Substitutions in a nanobody modelled against a DUF2703 domain-containing protein

The target was a DUF2703 domain-containing protein from a Chloroflexota bacterium, with the sequence: MPKIEFLYFADCPSHDRALALLRQALTEEGLNPAAVTIIEIKTEAEAEEYQFYGSPTIRVNGLDIAPLPPDISEPGLSCRGYQKADGRISPLPPLELMVQALRKANAVQ

The starting nanobody, numbered sequentially along its chain, was: EVQLVESGGGLVQAGGSLRLSCAASGFTIEDYDFTWYRQAPGKEREWVAAIDFDDGIDYADSVKGRFTISRDNSKNTVYLQMNSLKPEDTAVYYCNVMIQVPGGRFTSYWGQGTQVTVSS

Folding the sequences together gives this model.
Amino acid sequence: MPKIEFLYFADCPSHDRALALLRQALTEEGLNPAAVTIIEIKTEAEAEEYQFYGSPTIRVNGLDIAPLPPDISEPGLSCRGYQKADGRISPLPPLELMVQALRKANAVQ
Amino acid sequence: EVQLVESGGGLVQAGGSLRLSCAASGFTIEDYDFTWYRQAPGKEREWVAAIDFDDGIDYADSVKGRFTISRDNSKNTVYLQMNSLKPEDTAVYYCNVMIQVPGGRFTSYWGQGTQVTVSS
Repeated sequence: MPKIEFLYFADCPSHDRALALLRQALTEEGLNPAAVTIIEIKTEAEAEEYQFYGSPTIRVNGLDIAPLPPDISEPGLSCRGYQKADGRISPLPPLELMVQALRKANAVQ
Repeated sequence: EVQLVESGGGLVQAGGSLRLSCAASGFTIEDYDFTWYRQAPGKEREWVAAIDFDDGIDYADSVKGRFTISRDNSKNTVYLQMNSLKPEDTAVYYCNVMIQVPGGRFTSYWGQGTQVTVSS
């Protein structure tokens, strides 16, 4: 079972849908959907401590499911975007990205 | 100025229907993600239905099959059709839009909400 972390900032509303999608991805991959460590980031100091570059952030075995763009400079309390296959940016992490990260973790183990 | 105004709420008997509208101004809706949320007294706000800029649609389990989200770009309005209403659907309903800002990030905007009351 890979280590799954879901980090969020409450003021960014997409985290509810994102967590539901993550649990769906876990179920599809035959993993326990309840085995998610959920961490609310409430302050800029916590964002720095956890290296939180925006909500939501999903880590599988400590690795972010999406690499940070080169222009992101600092951790912070912000609403993060994710690039979709068509090149557009969505506030919601794509299910495909979650599934790919979980499959990579399973293949290594 | 980005503004969202919800309307269409009211008092309805269980089993009834309402259609909520979220009228947008200050931007055109077709390239943005919209989500309906609701908040009942003493509860946290919860998401209900979402329509993404590419017309991807998603619903919370509690409303699947009863609620339908849609949009009409010519009226710059997002809708929530609510059928087979139950007392537990009683809440203030809010629409939300996520608008991209520099650095691959988003800002969210909320309407002021519309009350839906479902009597048993």

All structures and binding outcomes were computed, and none was checked by experiment.

For N96->A, in the binder's CDR3, the model expected binding to rise. The asparagine had only grazed target loop residue P13, whereas alanine packed against it, suggesting that a small nonpolar group suited the proline ring. Binder Y37 also gained a hydrogen bond to target D16, and binder R45 one to the backbone of target A10. This variant became the parent sequence.

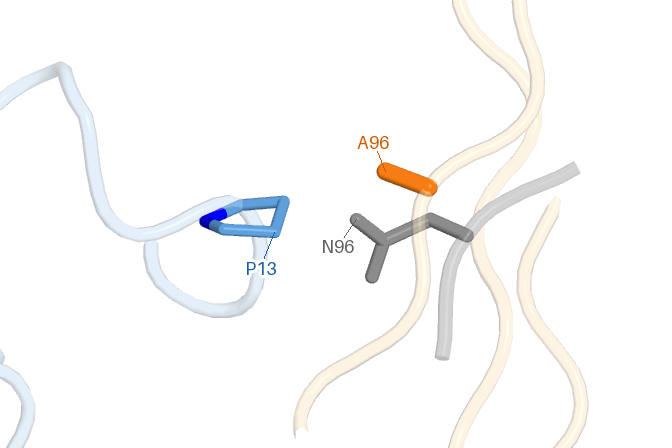
N96->A beside target P13, with the old side chain in gray, the new one in orange and target residues in blue. Dashes in these pictures mark polar contacts in a single prediction; the text counts only contacts that most of the models share.

With F106->L in CDR3, the predicted hold on the target was looser. Phenylalanine had covered target G81, I89, S90 and P91 while its backbone hydrogen-bonded to that of target C79. Leucine kept the backbone bond but packed on target C79, R80, G81 and P91, giving up I89 and S90. The broad aromatic ring probably spanned these strand segments better, and it was retained.

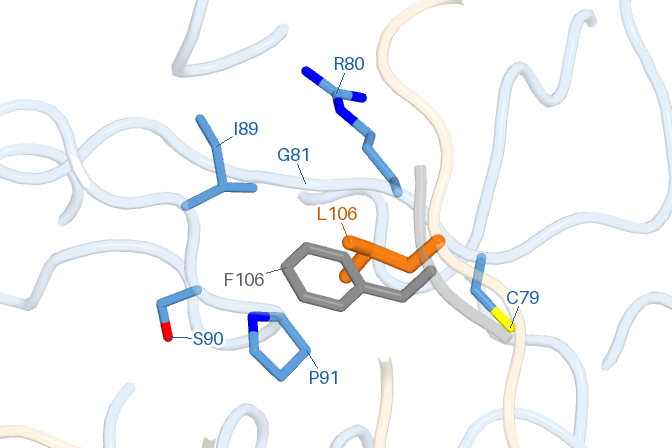
F106->L with target C79, R80, G81, I89, S90 and P91.

Swapping in D52->F in CDR2 was predicted to leave a much weaker binder. Aspartate had formed a salt bridge with target helix residue R17, while phenylalanine found no stable partner. Binder D33 and F53 also lost packing on target P91 and K84, respectively. Lost charge pairing and poorly accommodated bulk may both have contributed, and the parent sequence was kept.

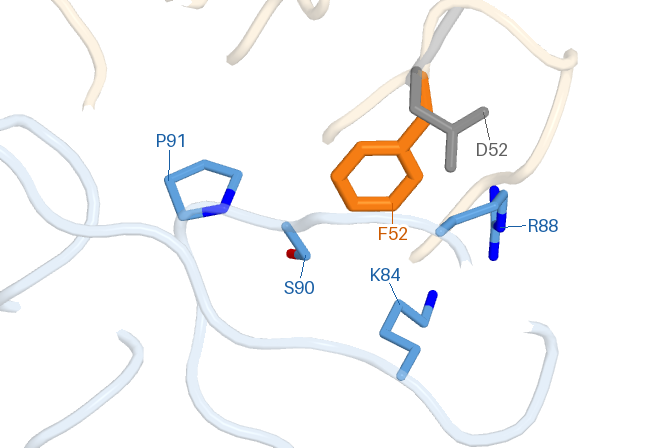
D52->F with target K84, R88, S90 and P91, the old binder laid onto the new pose.

Together, M98->W and G104->V in CDR3 sharply reduced predicted binding. Methionine had reached target C12, P13, C79 and P91. Tryptophan left C12 and P13 for the target surface that binder F106 already covered. Valine touched target D71 but lacked the glycine's backbone hydrogen bond to target G81. Either substitution could have caused the decline, and neither was kept.

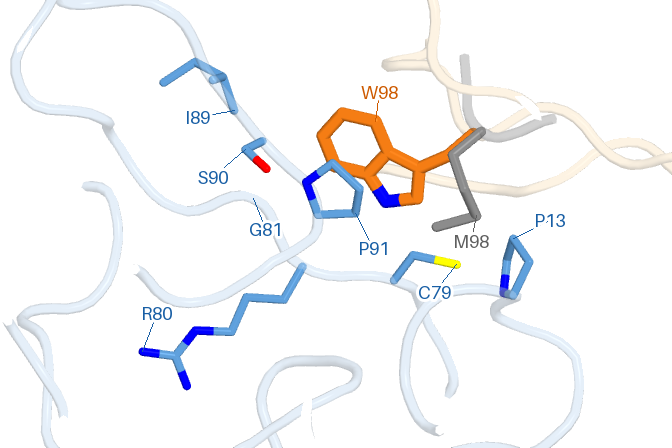
M98->W with target P13, C79, R80, G81, I89, S90 and P91.

For F53->L in CDR2, the model expected binding to hold about level. Leucine preserved the packing on target K84 and S90 and lost that on R88. The aromatic ring therefore seemed to add little on this polar, positively charged patch. The parent sequence was unchanged.

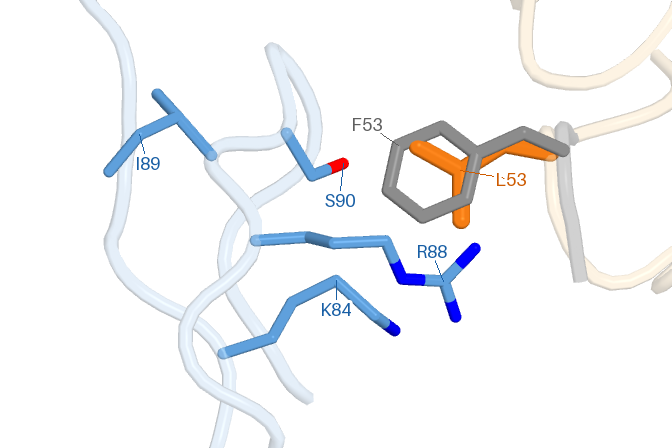
F53->L with target K84, R88, I89 and S90.

Under G104->S, the predicted hold was neither appreciably tighter nor looser. Serine maintained the backbone bond to target G81 and added packing on target loop residue P69. The position evidently had room for a side chain, but this small one brought no net gain and was not adopted.

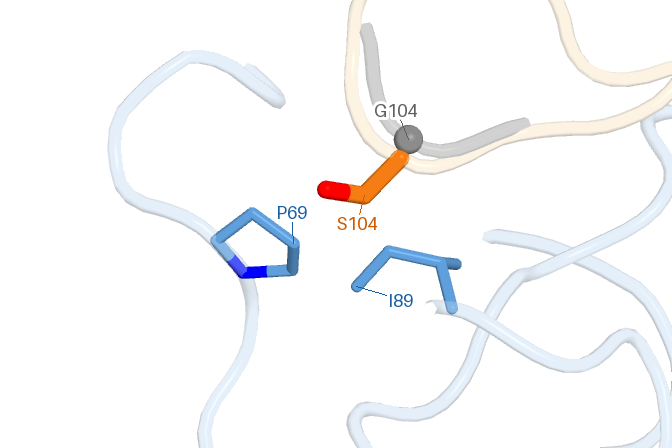
G104->S with target P69 and I89.

Introducing G56->T in CDR2 with F106->V was predicted to give a weaker binder. The glycine's backbone hydrogen bond to target R17 disappeared, and threonine made only marginal contact. Valine still paired with the backbone of target C79 but packed only on C79 and R80, abandoning G81, I89, S90 and P91. This resembled the loss seen with leucine, although the effects of the two substitutions could not be separated. Both were discarded.

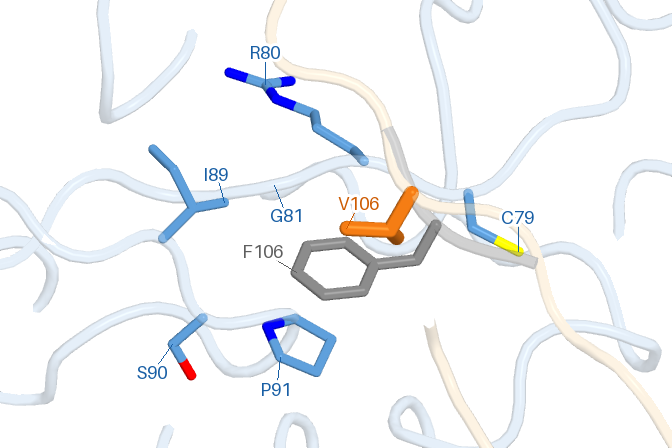
F106->V with target C79, R80, G81, I89, S90 and P91.

In this binder, F53->D and D58->M, both in CDR2, boosted predicted binding. At position 53, aromatic packing gave way to a salt bridge with target K84. At position 58, a salt bridge with target R17 was exchanged for methionine packing on R17 and L21 of the same helix. Binder D33 now paired with target R17, while binder D52 drew away from it. Binder T35 also gained a hydrogen bond to the backbone of target P13, and binder Y37 lost one. Both new side chains plausibly suited their surroundings, but neither was tested alone. The pair entered the parent sequence.

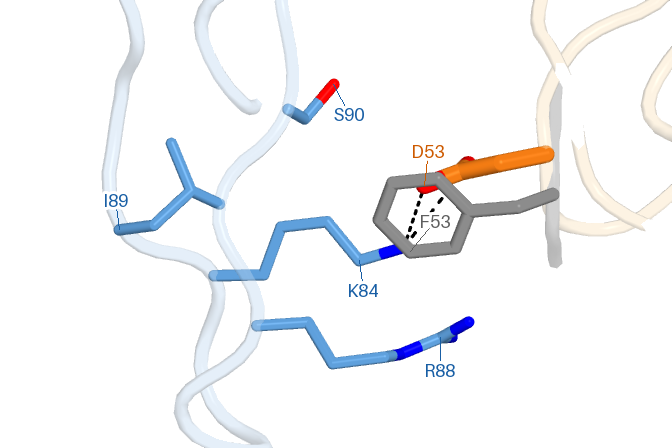
F53->D with target K84, R88, I89 and S90.

For D54->S in CDR2, the model expected essentially the same binding. Salt bridges with target K84 and R88 were replaced by a hydrogen bond to R88. The neighbouring binder D53 may have supplied enough negative charge for this patch. The parent sequence kept D54.

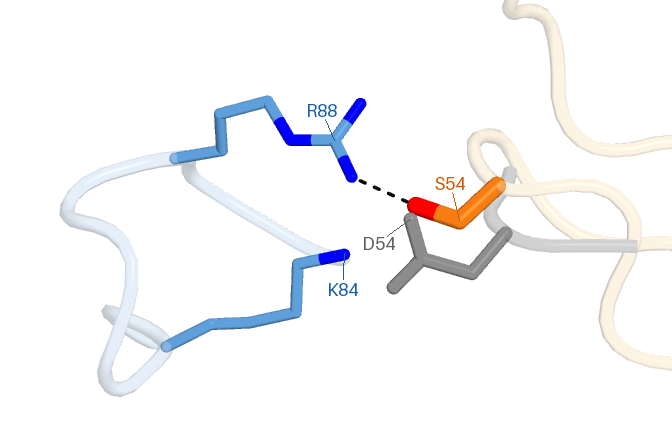
D54->S with target K84 and R88.

After A50->T in CDR2, the predicted hold was far looser. Threonine packed on target R17 as alanine had, but the surrounding contacts shifted. Target R17 paired again with binder D52 instead of D33, the hydrogen bond to the target P13 backbone reverted from binder T35 to Y37, and binder M98 lost target S14. The branched side chain may have crowded the arginine, although these contacts did not fully explain so large a decline. Alanine was retained.

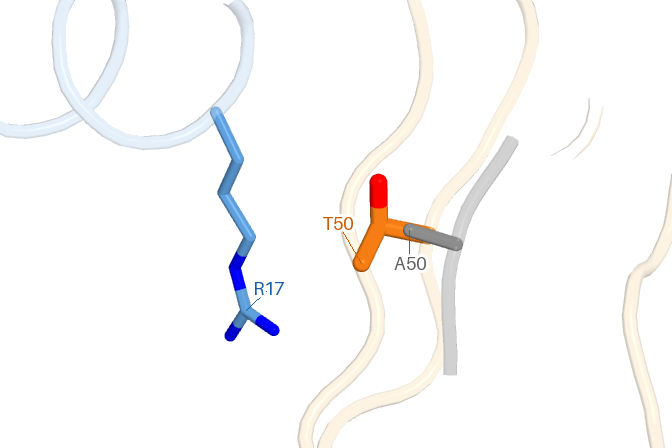
A50->T with target R17.

Swapping in D52->Q and F106->G was predicted to weaken the binder. Position 52 now lay at the fringe of target R17, and glutamine merely brushed R17, S90 and L92. Glycine preserved the backbone bond to target C79 but lost all of the ring's packing, and binder M98 lost target C12 and S14. Removing the ring was the likelier cause, given the leucine result, but this variant did not isolate it. The parent sequence stood.

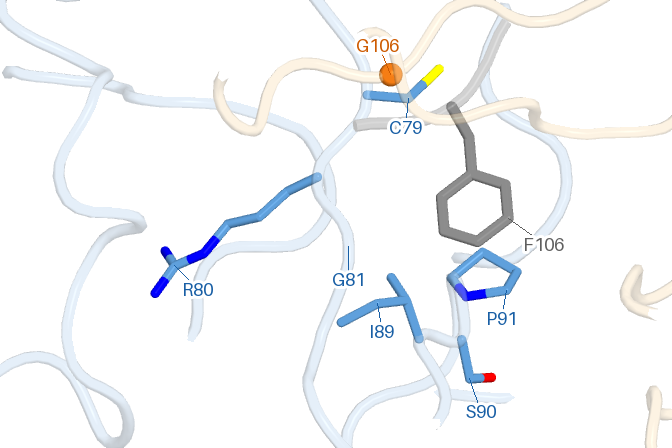
F106->G with target C79, R80, G81, I89, S90 and P91.

The combination of Y32->N in CDR1 and G104->H increased predicted binding. Position 32 had no lasting target contact before or after. Histidine kept the backbone bond to target G81 and packed on target P69, P70 and I89, reaching further than serine had. A flat ring against these nonpolar residues offered a plausible explanation, though an indirect effect of N32 could not be excluded. Both substitutions were carried forward.

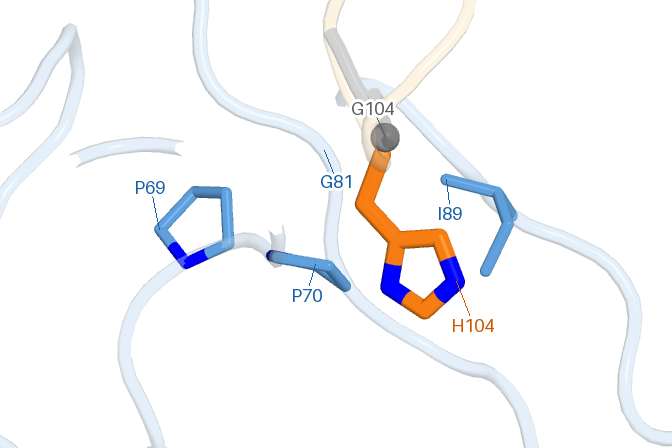
G104->H with target P69, P70, G81 and I89.

For S108->A in CDR3, the model expected binding to stay roughly constant. Alanine still packed on target P13 but lost the serine's hydrogen bond to the backbone of target D11. That bond appeared dispensable, and the parent sequence was left as it was.

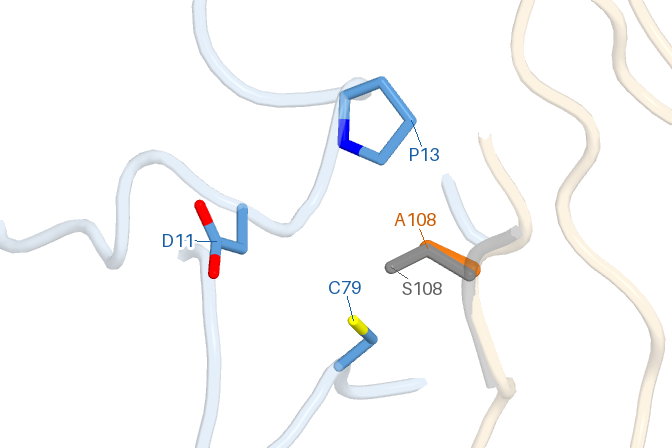
S108->A with target D11, P13 and C79.

With D54->E, the predicted hold on the target scarcely changed. Glutamate maintained the salt bridges with target K84 and R88 and packed on R88, but it also approached the like charge of target D86. Any benefit may have been offset by repulsion, and the substitution was not taken up.

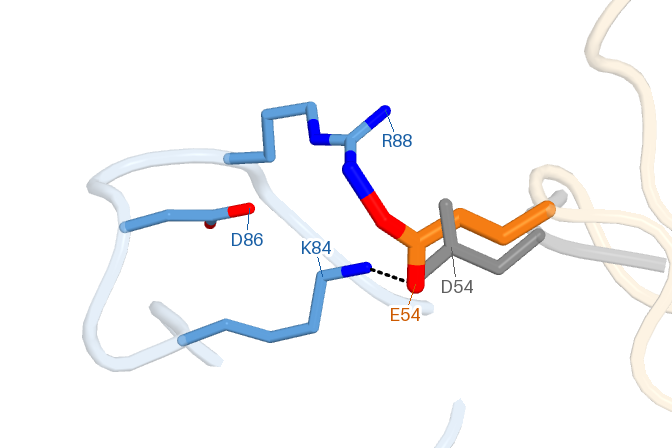
D54->E with target K84, D86 and R88.

Combining T35->Q in CDR1 with D54->Y was predicted to yield a weaker binder. Glutamine packed on target P13, as threonine had, and hydrogen-bonded to its backbone. Tyrosine traded the aspartate's salt bridges for hydrogen bonds to target D86 and R88 and packing on R88. Binder D53 also lost its salt bridge with target K84. Leaving this basic patch without an acidic partner may have been costly, but strain from the longer Q35 was also possible. Neither substitution was retained.

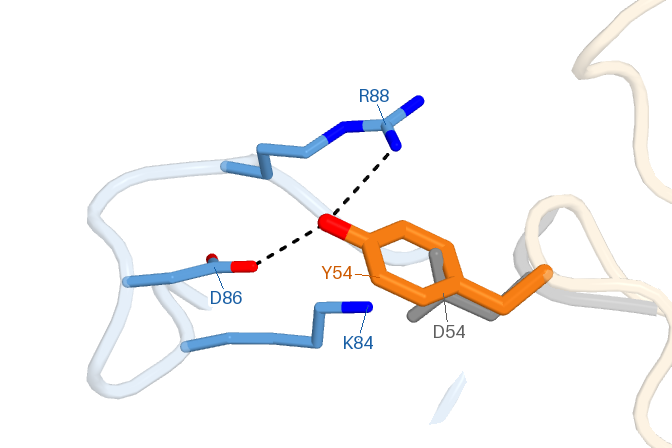
D54->Y with target K84, D86 and R88.

In this binder, D54->G left predicted binding largely unaltered. Glycine made no persistent target contact, yet the loss of salt bridges to target K84 and R88 carried no evident penalty. As with serine, binder D53 may have sufficed. The parent sequence remained in place.

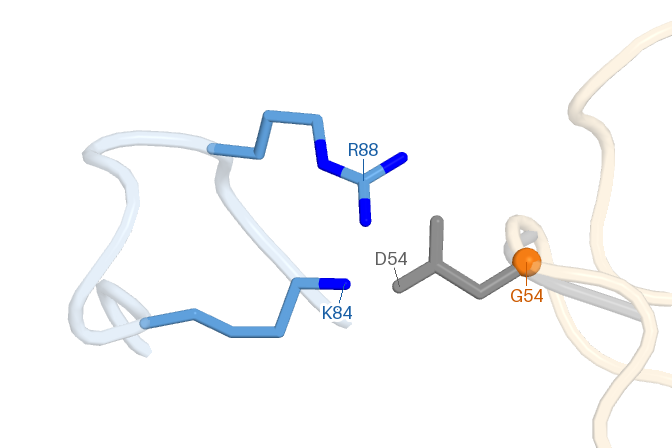
D54->G with target K84 and R88.

The best design carried Y32->N, F53->D, D58->M, N96->A and G104->H. It was predicted to bind far better than the starting nanobody, and its interface was modelled with confidence. Its sequence was: EVQLVESGGGLVQAGGSLRLSCAASGFTIEDNDFTWYRQAPGKEREWVAAIDDDDGIMYADSVKGRFTISRDNSKNTVYLQMNSLKPEDTAVYYCAVMIQVPGHRFTSYWGQGTQVTVSS

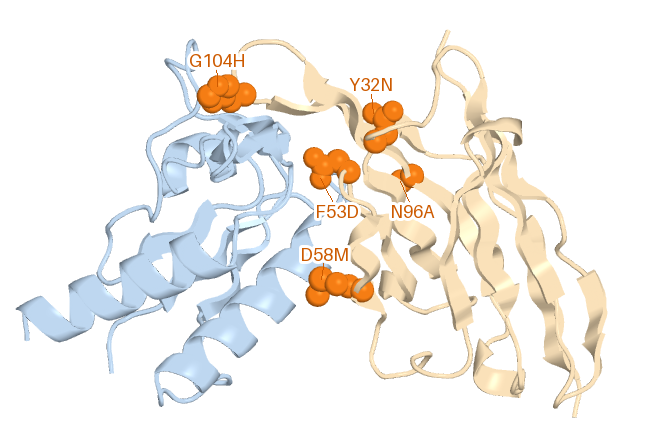
The final complex, with the target in pale blue, the binder in pale orange and side chains that differ from the start as orange spheres.

Overall, the predictions favored close packing around target P13, with a small nonpolar residue at binder position 96 among T35, Y37, M98, S108 and W110. Along the target strand, they favored backbone pairing of binder positions 104 and 106 with target G81 and C79, and an aromatic ring at 106 covering target I89 to P91. Histidine at 104, seen only alongside N32, extended the contact to target P69 and P70. Target R17 was best served by an acidic partner, finally binder D33, with a small A50 and the nonpolar W47 and M58 around it. Target K84 appeared to suit an acid at binder position 53, although D53 and M58 were supported only as a pair. Binder position 54 tolerated serine, glutamate and glycine, and position 108 tolerated alanine. The predictions argued against threonine at 50, phenylalanine at 52 and smaller side chains at 106, as well as the pairings of W98 with V104 and Q35 with Y54.